# Nanobody edits against a TOBE domain-containing protein

The target was a TOBE domain-containing protein from Hydrogenimonas sp.: MNRIPATLTRIETFEGVSQLFFDADGTSLTMVGLELPKGAKVGATVTLGIKATHIIPARDIPEEMAISNALPVHIETIEKGHILSVVILRFDEIPLEAIVPADIFESLGLQENEKGYALFQASELSILEILP

The starting binder was a nanobody, numbered sequentially along its chain: QVQLVESGGGVVQAGGSLRLSCAASGSFSSIAHMAWYRQAPGNVRRLVAAIGTDGSDKNYEDSVRGRFTISRDNAENTVSLQMNSLKPEDTAIYYCNVVYIPRGKFVYMSSWGQGTQVTVSS

Here is the predicted structure of the unmutated complex.
Amino acid sequence: MNRIPATLTRIETFEGVSQLFFDADGTSLTMVGLELPKGAKVGATVTLGIKATHIIPARDIPEEMAISNALPVHIETIEKGHILSVVILRFDEIPLEAIVPADIFESLGLQENEKGYALFQASELSILEILP
Amino acid sequence: QVQLVESGGGVVQAGGSLRLSCAASGSFSSIAHMAWYRQAPGNVRRLVAAIGTDGSDKNYEDSVRGRFTISRDNAENTVSLQMNSLKPEDTAIYYCNVVYIPRGKFVYMSSWGQGTQVTVSS
């Protein structure tokens, strides 16, 4: 589980569904969910979680796809396996792990130290903890 | 693709007032919300106030509630922060922020102003 420190900046709730916005070191992230964690309020410091298998590494933000979240990253390390590659992305000082099919990632052509994006859906982001 | 132009900072005596203003321009499909942040020396940047899409959803940090008012002009894509009863601890660089959806890309993106200094002297 990848961990991203952030500040909760907006909460919108309608009929039991909530959308939350966060600031992570100047980048906006959003989450959708059915229940708010206890203690979730605007201004709270939180740790966000995103699974490595739910991060889509990309060279650019694609057009005409409803993605919601794009973190600017650079490729730090590519650990190519037979079936899967483990890609270490870096968002500012925060390492993120992405797990993708090895041939697909190789075909993308991103190299170590190149810039790209970590893409993921709003429904795949979660609050792991709320700090006092 | 979104540019922010801030104005209204300056030096003021404690108990005084200032009004910050920020206009968003450029290429975007929609603006999700606008906000003001501040950063005092030696501290991290922190949210001061945020305002939602239609101007009715306002949030404030505890230390400014009742003294600061955020407002938004949707026709001009402008956010303002009226700061009353200013205290020395309100001294900081104030940053305008917008969260928006770009044209042709369906992600939430963020843009930041350059910052404007507010100094409150006793």

The target site combined a strand surface, including Arg10, Gln19 and Phe21, with a loop from Ile61 to Ser68. The binder's CDR1 and CDR2 met the region around Arg10, while CDR3 followed the loop and reached onto the strands. All structures and outcomes were model predictions, from which experiments might differ. Each mutant was compared with the parent sequence, meaning the best design up to that point.

## CDR3 and the adjoining CDR1

With Gly104His in CDR3, predicted binding went up. Glycine had only grazed target Glu63 and Glu64. Histidine packed against Glu63 and hydrogen-bonded to Glu64, both through its side chain and backbone to backbone, probably securing this end of the loop. The mutant became the parent sequence.

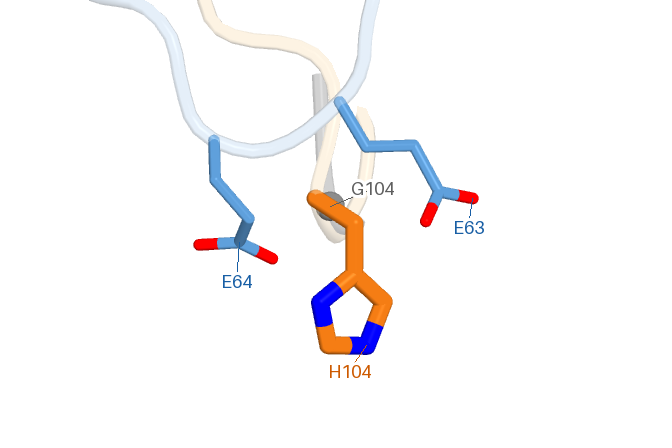
Gly104His beside target Glu63 and Glu64, with the old side chain gray, the new one orange and target residues blue. Here and below, any dashes link polar atoms that lie close in one sampled model; the text counts only contacts that most of the models share.

After Phe106His and Tyr108His, modelled binding was far worse than that of the parent sequence. Position 106 lost its backbone hydrogen bond to target Ser68, while position 108 lost its hydrogen bond to target Gln19 and its packing on Ser68. Histidine may have been too short to replace tyrosine, although the two edits could not be judged separately.

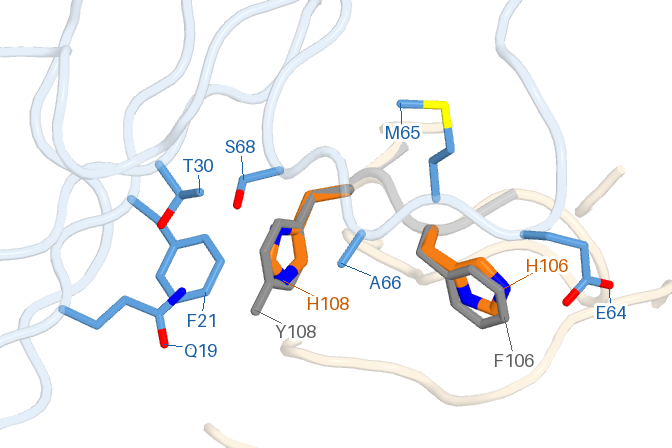
Phe106His and Tyr108His with target Gln19, Phe21, Thr30, Glu64, Met65, Ala66 and Ser68.

Ala32Arg in CDR1, together with Phe106Gly, improved predicted affinity. Arginine traded a backbone hydrogen bond to target Arg10 for a salt bridge with Glu12 and a hydrogen bond to Gln19, still packing on Phe21. Glycine gave up phenylalanine's packing but added target Met65 to its backbone bonds with Ile67 and Ser68. Charge pairing and a closer backbone fit could each have helped, and both edits were kept.

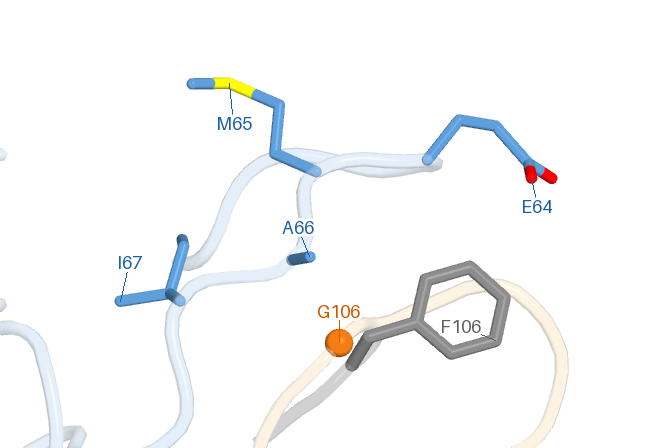
Phe106Gly beside target Glu64, Met65, Ala66 and Ile67.

For Ser110Thr, the prediction was essentially no change. Serine had scarcely reached target Gly26 and Ser28, whereas threonine hydrogen-bonded to the Ser28 backbone. Other contacts came and went, including a loss of binder Val99's packing on target Phe21, and the edit was not adopted.

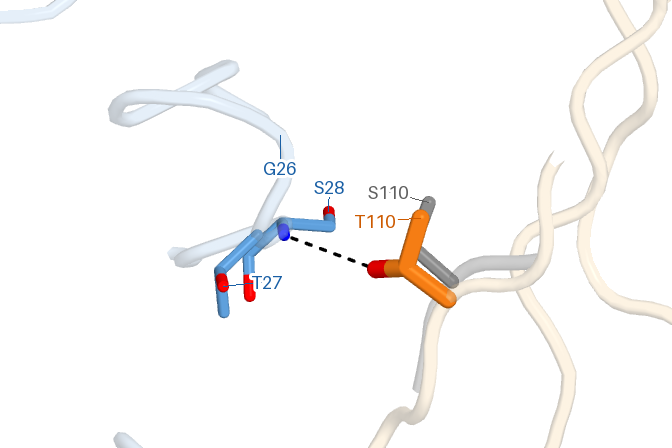
Ser110Thr near target Gly26, Thr27 and Ser28.

## The surface around target Arg10

When His33Phe in CDR1 was combined with Gly55Leu in CDR2, computed binding rose. Phenylalanine packed on target Arg10 and Phe21 as histidine had, and its less polar ring may have suited them better. Position 55 had no lasting target contact before or after. Elsewhere, binder Tyr37 gained packing on target Asp23, and binder Asn59 and Ser110 bonded to the target backbone. Neither edit could be credited alone, and both were carried forward.

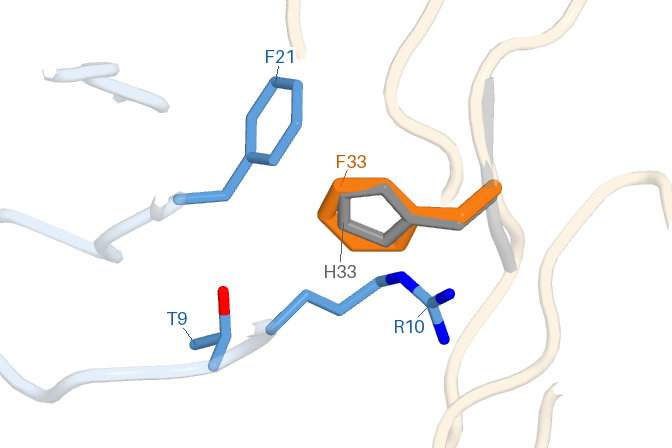
His33Phe with target Thr9, Arg10 and Phe21.

After Gly52Gln in CDR2, predicted binding was worse than the parent sequence's. Glutamine packed on and hydrogen-bonded to target Arg10, which glycine had hardly approached. However, binder Tyr37, Leu47 and Ala50 lost their packing on target Asp23, Thr9 and Arg10, respectively, suggesting that the added bulk displaced useful neighbours.

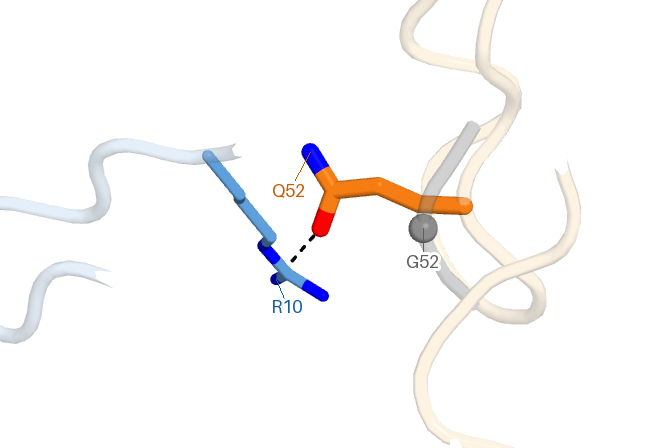
Gly52Gln beside target Arg10.

Asn59His in CDR2, paired with Ser110His in CDR3, greatly diminished modelled affinity. His59 still packed on target Val42 but lacked asparagine's hydrogen bonds to Arg10 and the Thr9 backbone. His110 kept serine's bond to the target Gly26 backbone and added packing on Gly26 and Thr27. The loss of the amide's bonds was a plausible but unproven cause.

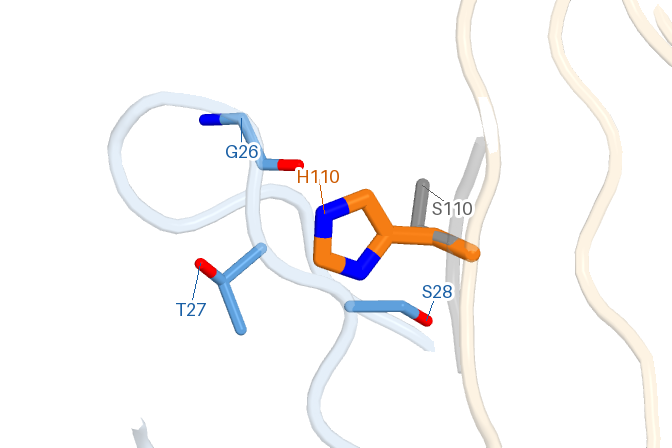
Ser110His near target Gly26, Thr27 and Ser28.

## CDR3 along the target loop

For Tyr108Pro, the forecast was much weaker binding. Proline still packed on target Phe21, Thr30 and Ser68, but the hydrogen bonds to Gln19 and the Ser68 backbone disappeared. Because proline has neither a hydroxyl nor a backbone NH, the result suggested that packing alone was insufficient here.

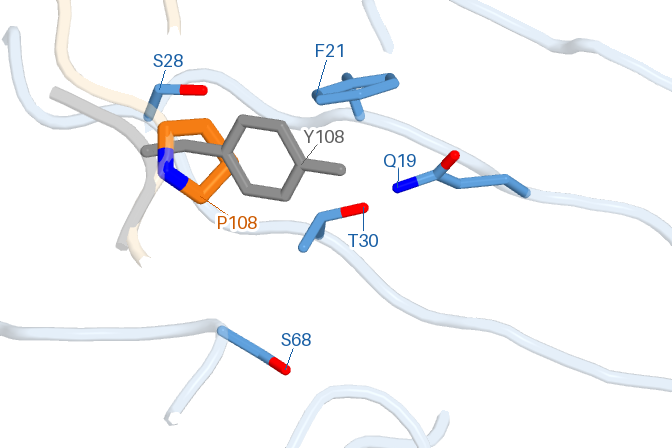
Tyr108Pro with target Gln19, Phe21, Ser28, Thr30 and Ser68.

With Gly106Glu, predicted binding fell steeply. The binder shifted on the target, and glutamate formed a salt bridge with target Arg10 and packed on Phe21, in place of glycine's backbone bonds to Met65, Ile67 and Ser68. A negative charge was probably unwelcome beside the acidic loop, and the new salt bridge did not compensate.

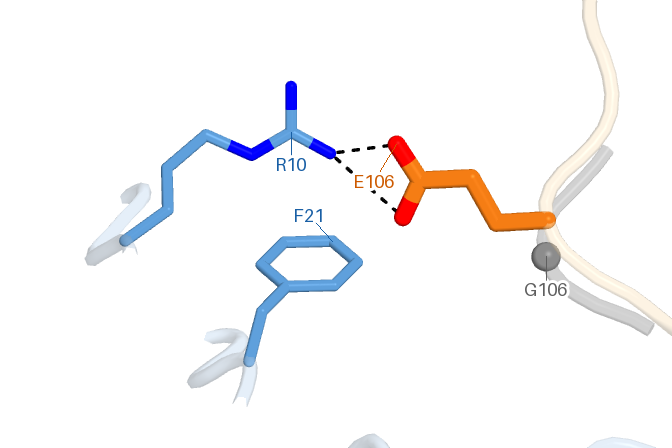
Gly106Glu with target Arg10 and Phe21, the earlier binder superimposed on the new pose.

After Lys105Glu, expected binding was far poorer than that of the parent sequence. Lysine had packed on target Ile61 and Glu63, but the mutant could not be placed reliably on the target. Repulsion from Glu63 and Glu64 was a reasonable inference, though there were no dependable contacts to confirm it.

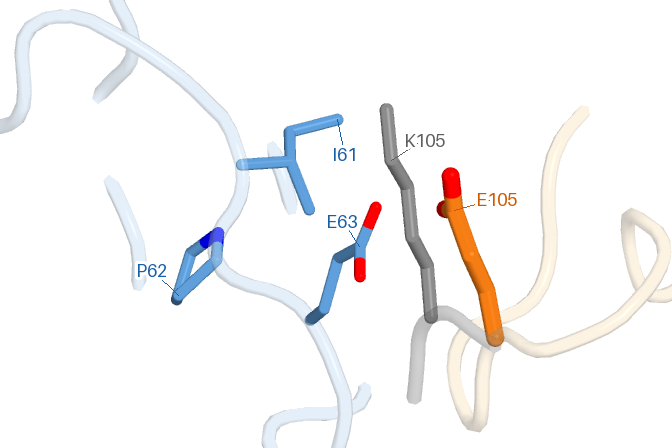
Lys105Glu near target Ile61, Pro62 and Glu63, the mutant superimposed on the earlier design's pose.

Lys105Tyr with Gly106His reduced predicted affinity. Tyrosine preserved the packing on target Ile61 and Glu63 but removed the positive charge. His106 packed on target Met65 instead of pairing with its backbone, and hydrogen-bonded to the Glu63 backbone. Binder His104 also lost its bonds to target Glu64, so either edit may have disturbed the fit along the loop.

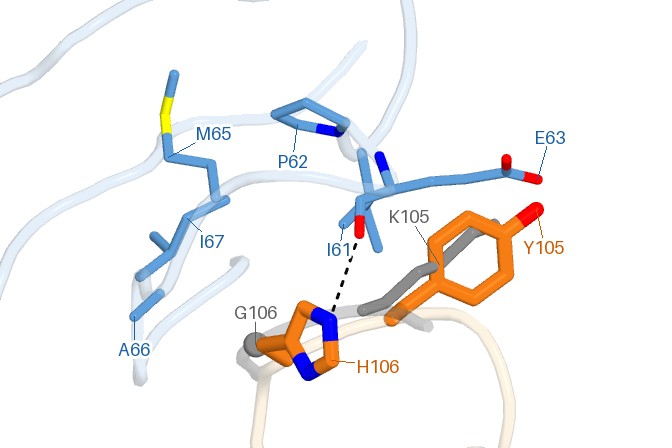
Lys105Tyr and Gly106His with target Ile61, Pro62, Glu63, Met65, Ala66 and Ile67.

## Contacts across the strands and the loop

For Ala50Pro in CDR2, binding was predicted to be about the same. Packing at this position moved from target Arg10 to Val42. Binder Asp57 lost its salt bridge with target Arg10 but also escaped the like charge of Glu12, changes that may have cancelled. The parent sequence was retained.

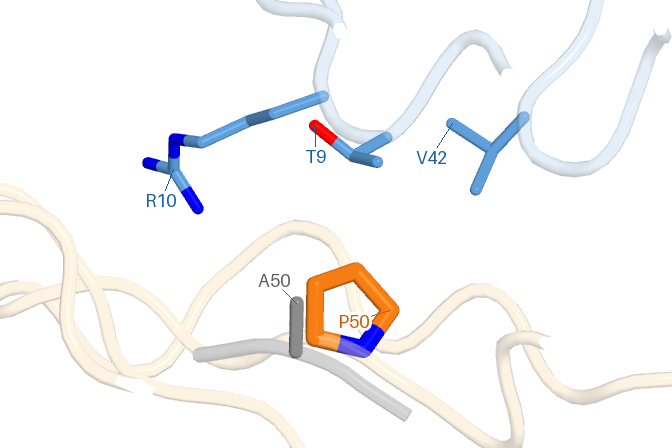
Ala50Pro among target Thr9, Arg10 and Val42.

With His104Gly and Gly106His, computed binding went down. Restoring glycine at 104 removed the hydrogen bonds to target Glu64, while His106 again lacked the backbone bond to Met65. The decline agreed with the earlier gain from Gly104His, although the second edit may have contributed.

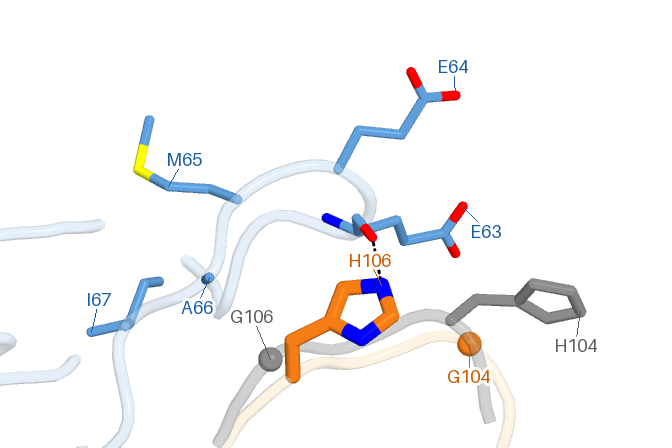
His104Gly and Gly106His beside target Glu63, Glu64, Met65, Ala66 and Ile67.

After Gly106His and Tyr108His, modelled binding was weaker than the parent sequence's. His106 packed on target Glu64 and Met65 but lost the Met65 backbone bond. His108 kept its backbone bond to target Ser68, yet no longer packed on that residue or bonded to Gln19. As with proline, the absence of the Gln19 bond accompanied a decline.

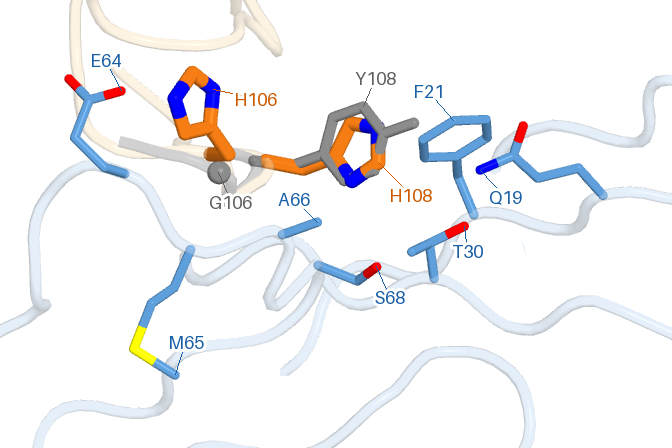
Gly106His and Tyr108His with target Gln19, Phe21, Thr30, Glu64, Met65, Ala66 and Ser68.

Asn59Ala with Val107Thr sharply lowered predicted affinity, and no trustworthy binding arrangement emerged. Alanine removed the amide that had bonded to target Thr9 and Arg10. Threonine introduced a hydroxyl where valine had nestled among target Ile61, Ile67, Ser68 and Ala70, a largely nonpolar setting. Either change could have been responsible.

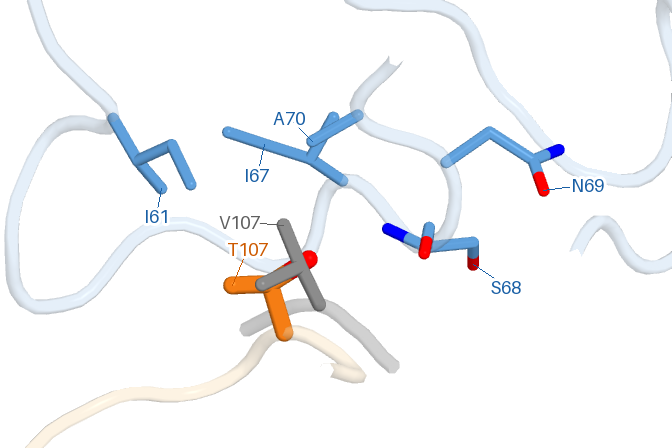
Val107Thr among target Ile61, Ile67, Ser68, Asn69 and Ala70, the mutant superimposed on the earlier design's pose.

For Arg32Gly with Gly106His, the expectation was far weaker binding. Gly32 kept none of arginine's contacts with target Glu12, Gln19 and Phe21, and His106 again lost the backbone bond to Met65. This drop exceeded those of the other Gly106His mutants, suggesting an important role for arginine, though it was never edited alone.

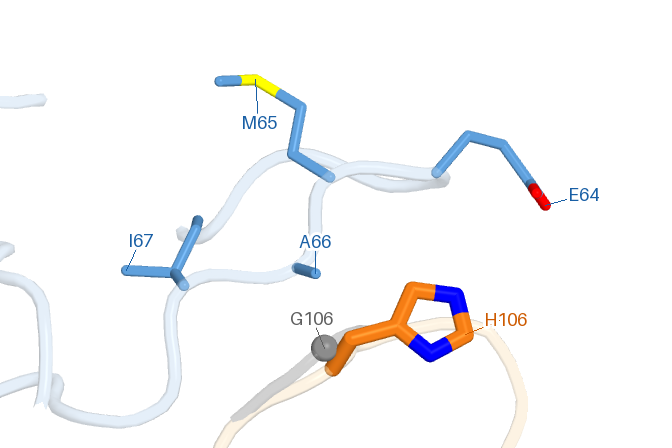
Gly106His beside target Glu64, Met65, Ala66 and Ile67.

With His104Phe, predicted binding stayed put, and the edit was not adopted. Phenylalanine kept the backbone hydrogen bond to target Glu64 but lost the side-chain one. The earlier advantage of histidine over glycine therefore probably lay more in supporting the backbone pairing than in its polar ring.

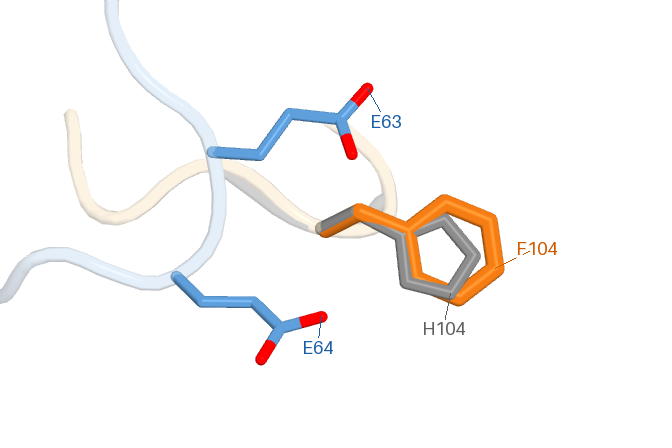
His104Phe beside target Glu63 and Glu64.

## The interface as a whole

The best design carried Ala32Arg, His33Phe, Gly55Leu, Gly104His and Phe106Gly. It had a confidently modelled interface and was predicted to bind far better than the starting nanobody.

Its sequence was: QVQLVESGGGVVQAGGSLRLSCAASGSFSSIRFMAWYRQAPGNVRRLVAAIGTDLSDKNYEDSVRGRFTISRDNAENTVSLQMNSLKPEDTAIYYCNVVYIPRHKGVYMSSWGQGTQVTVSS

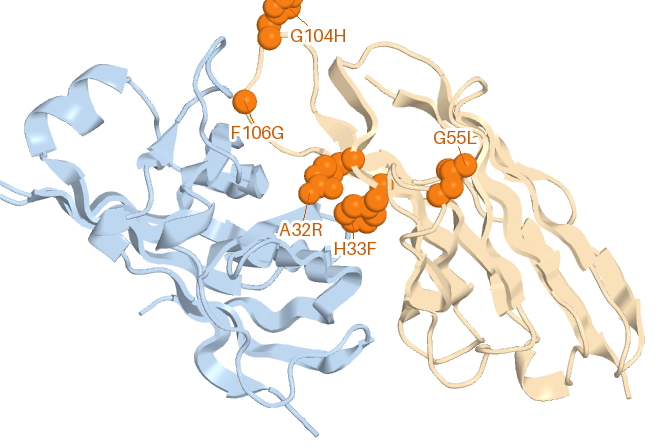
The final complex, with the target pale blue, the binder pale orange and side chains differing from the start shown as orange spheres.

The predictions favored a CDR3 that paired its backbone with the target loop from Glu64 to Ser68. On the binder, this meant histidine or phenylalanine at 104, lysine at 105, glycine at 106, nonpolar valine at 107 and tyrosine at 108 to reach target Gln19. Across the strands, they favored binder Arg32 against target Glu12, Phe33 against Arg10 and Phe21, and the Asn59 amide against Thr9 and Arg10. Support for positions 32, 33, 59 and 107, and against histidine at 106, came only from paired edits.

The clearest changes to avoid were glutamate at binder 105 or 106, proline at 108 and, less severely, glutamine at 52. Proline at 50 and threonine at 110 were tolerated without predicted gain. New contacts generally brought no predicted benefit when they came at the cost of the backbone pairing or of neighbouring packing.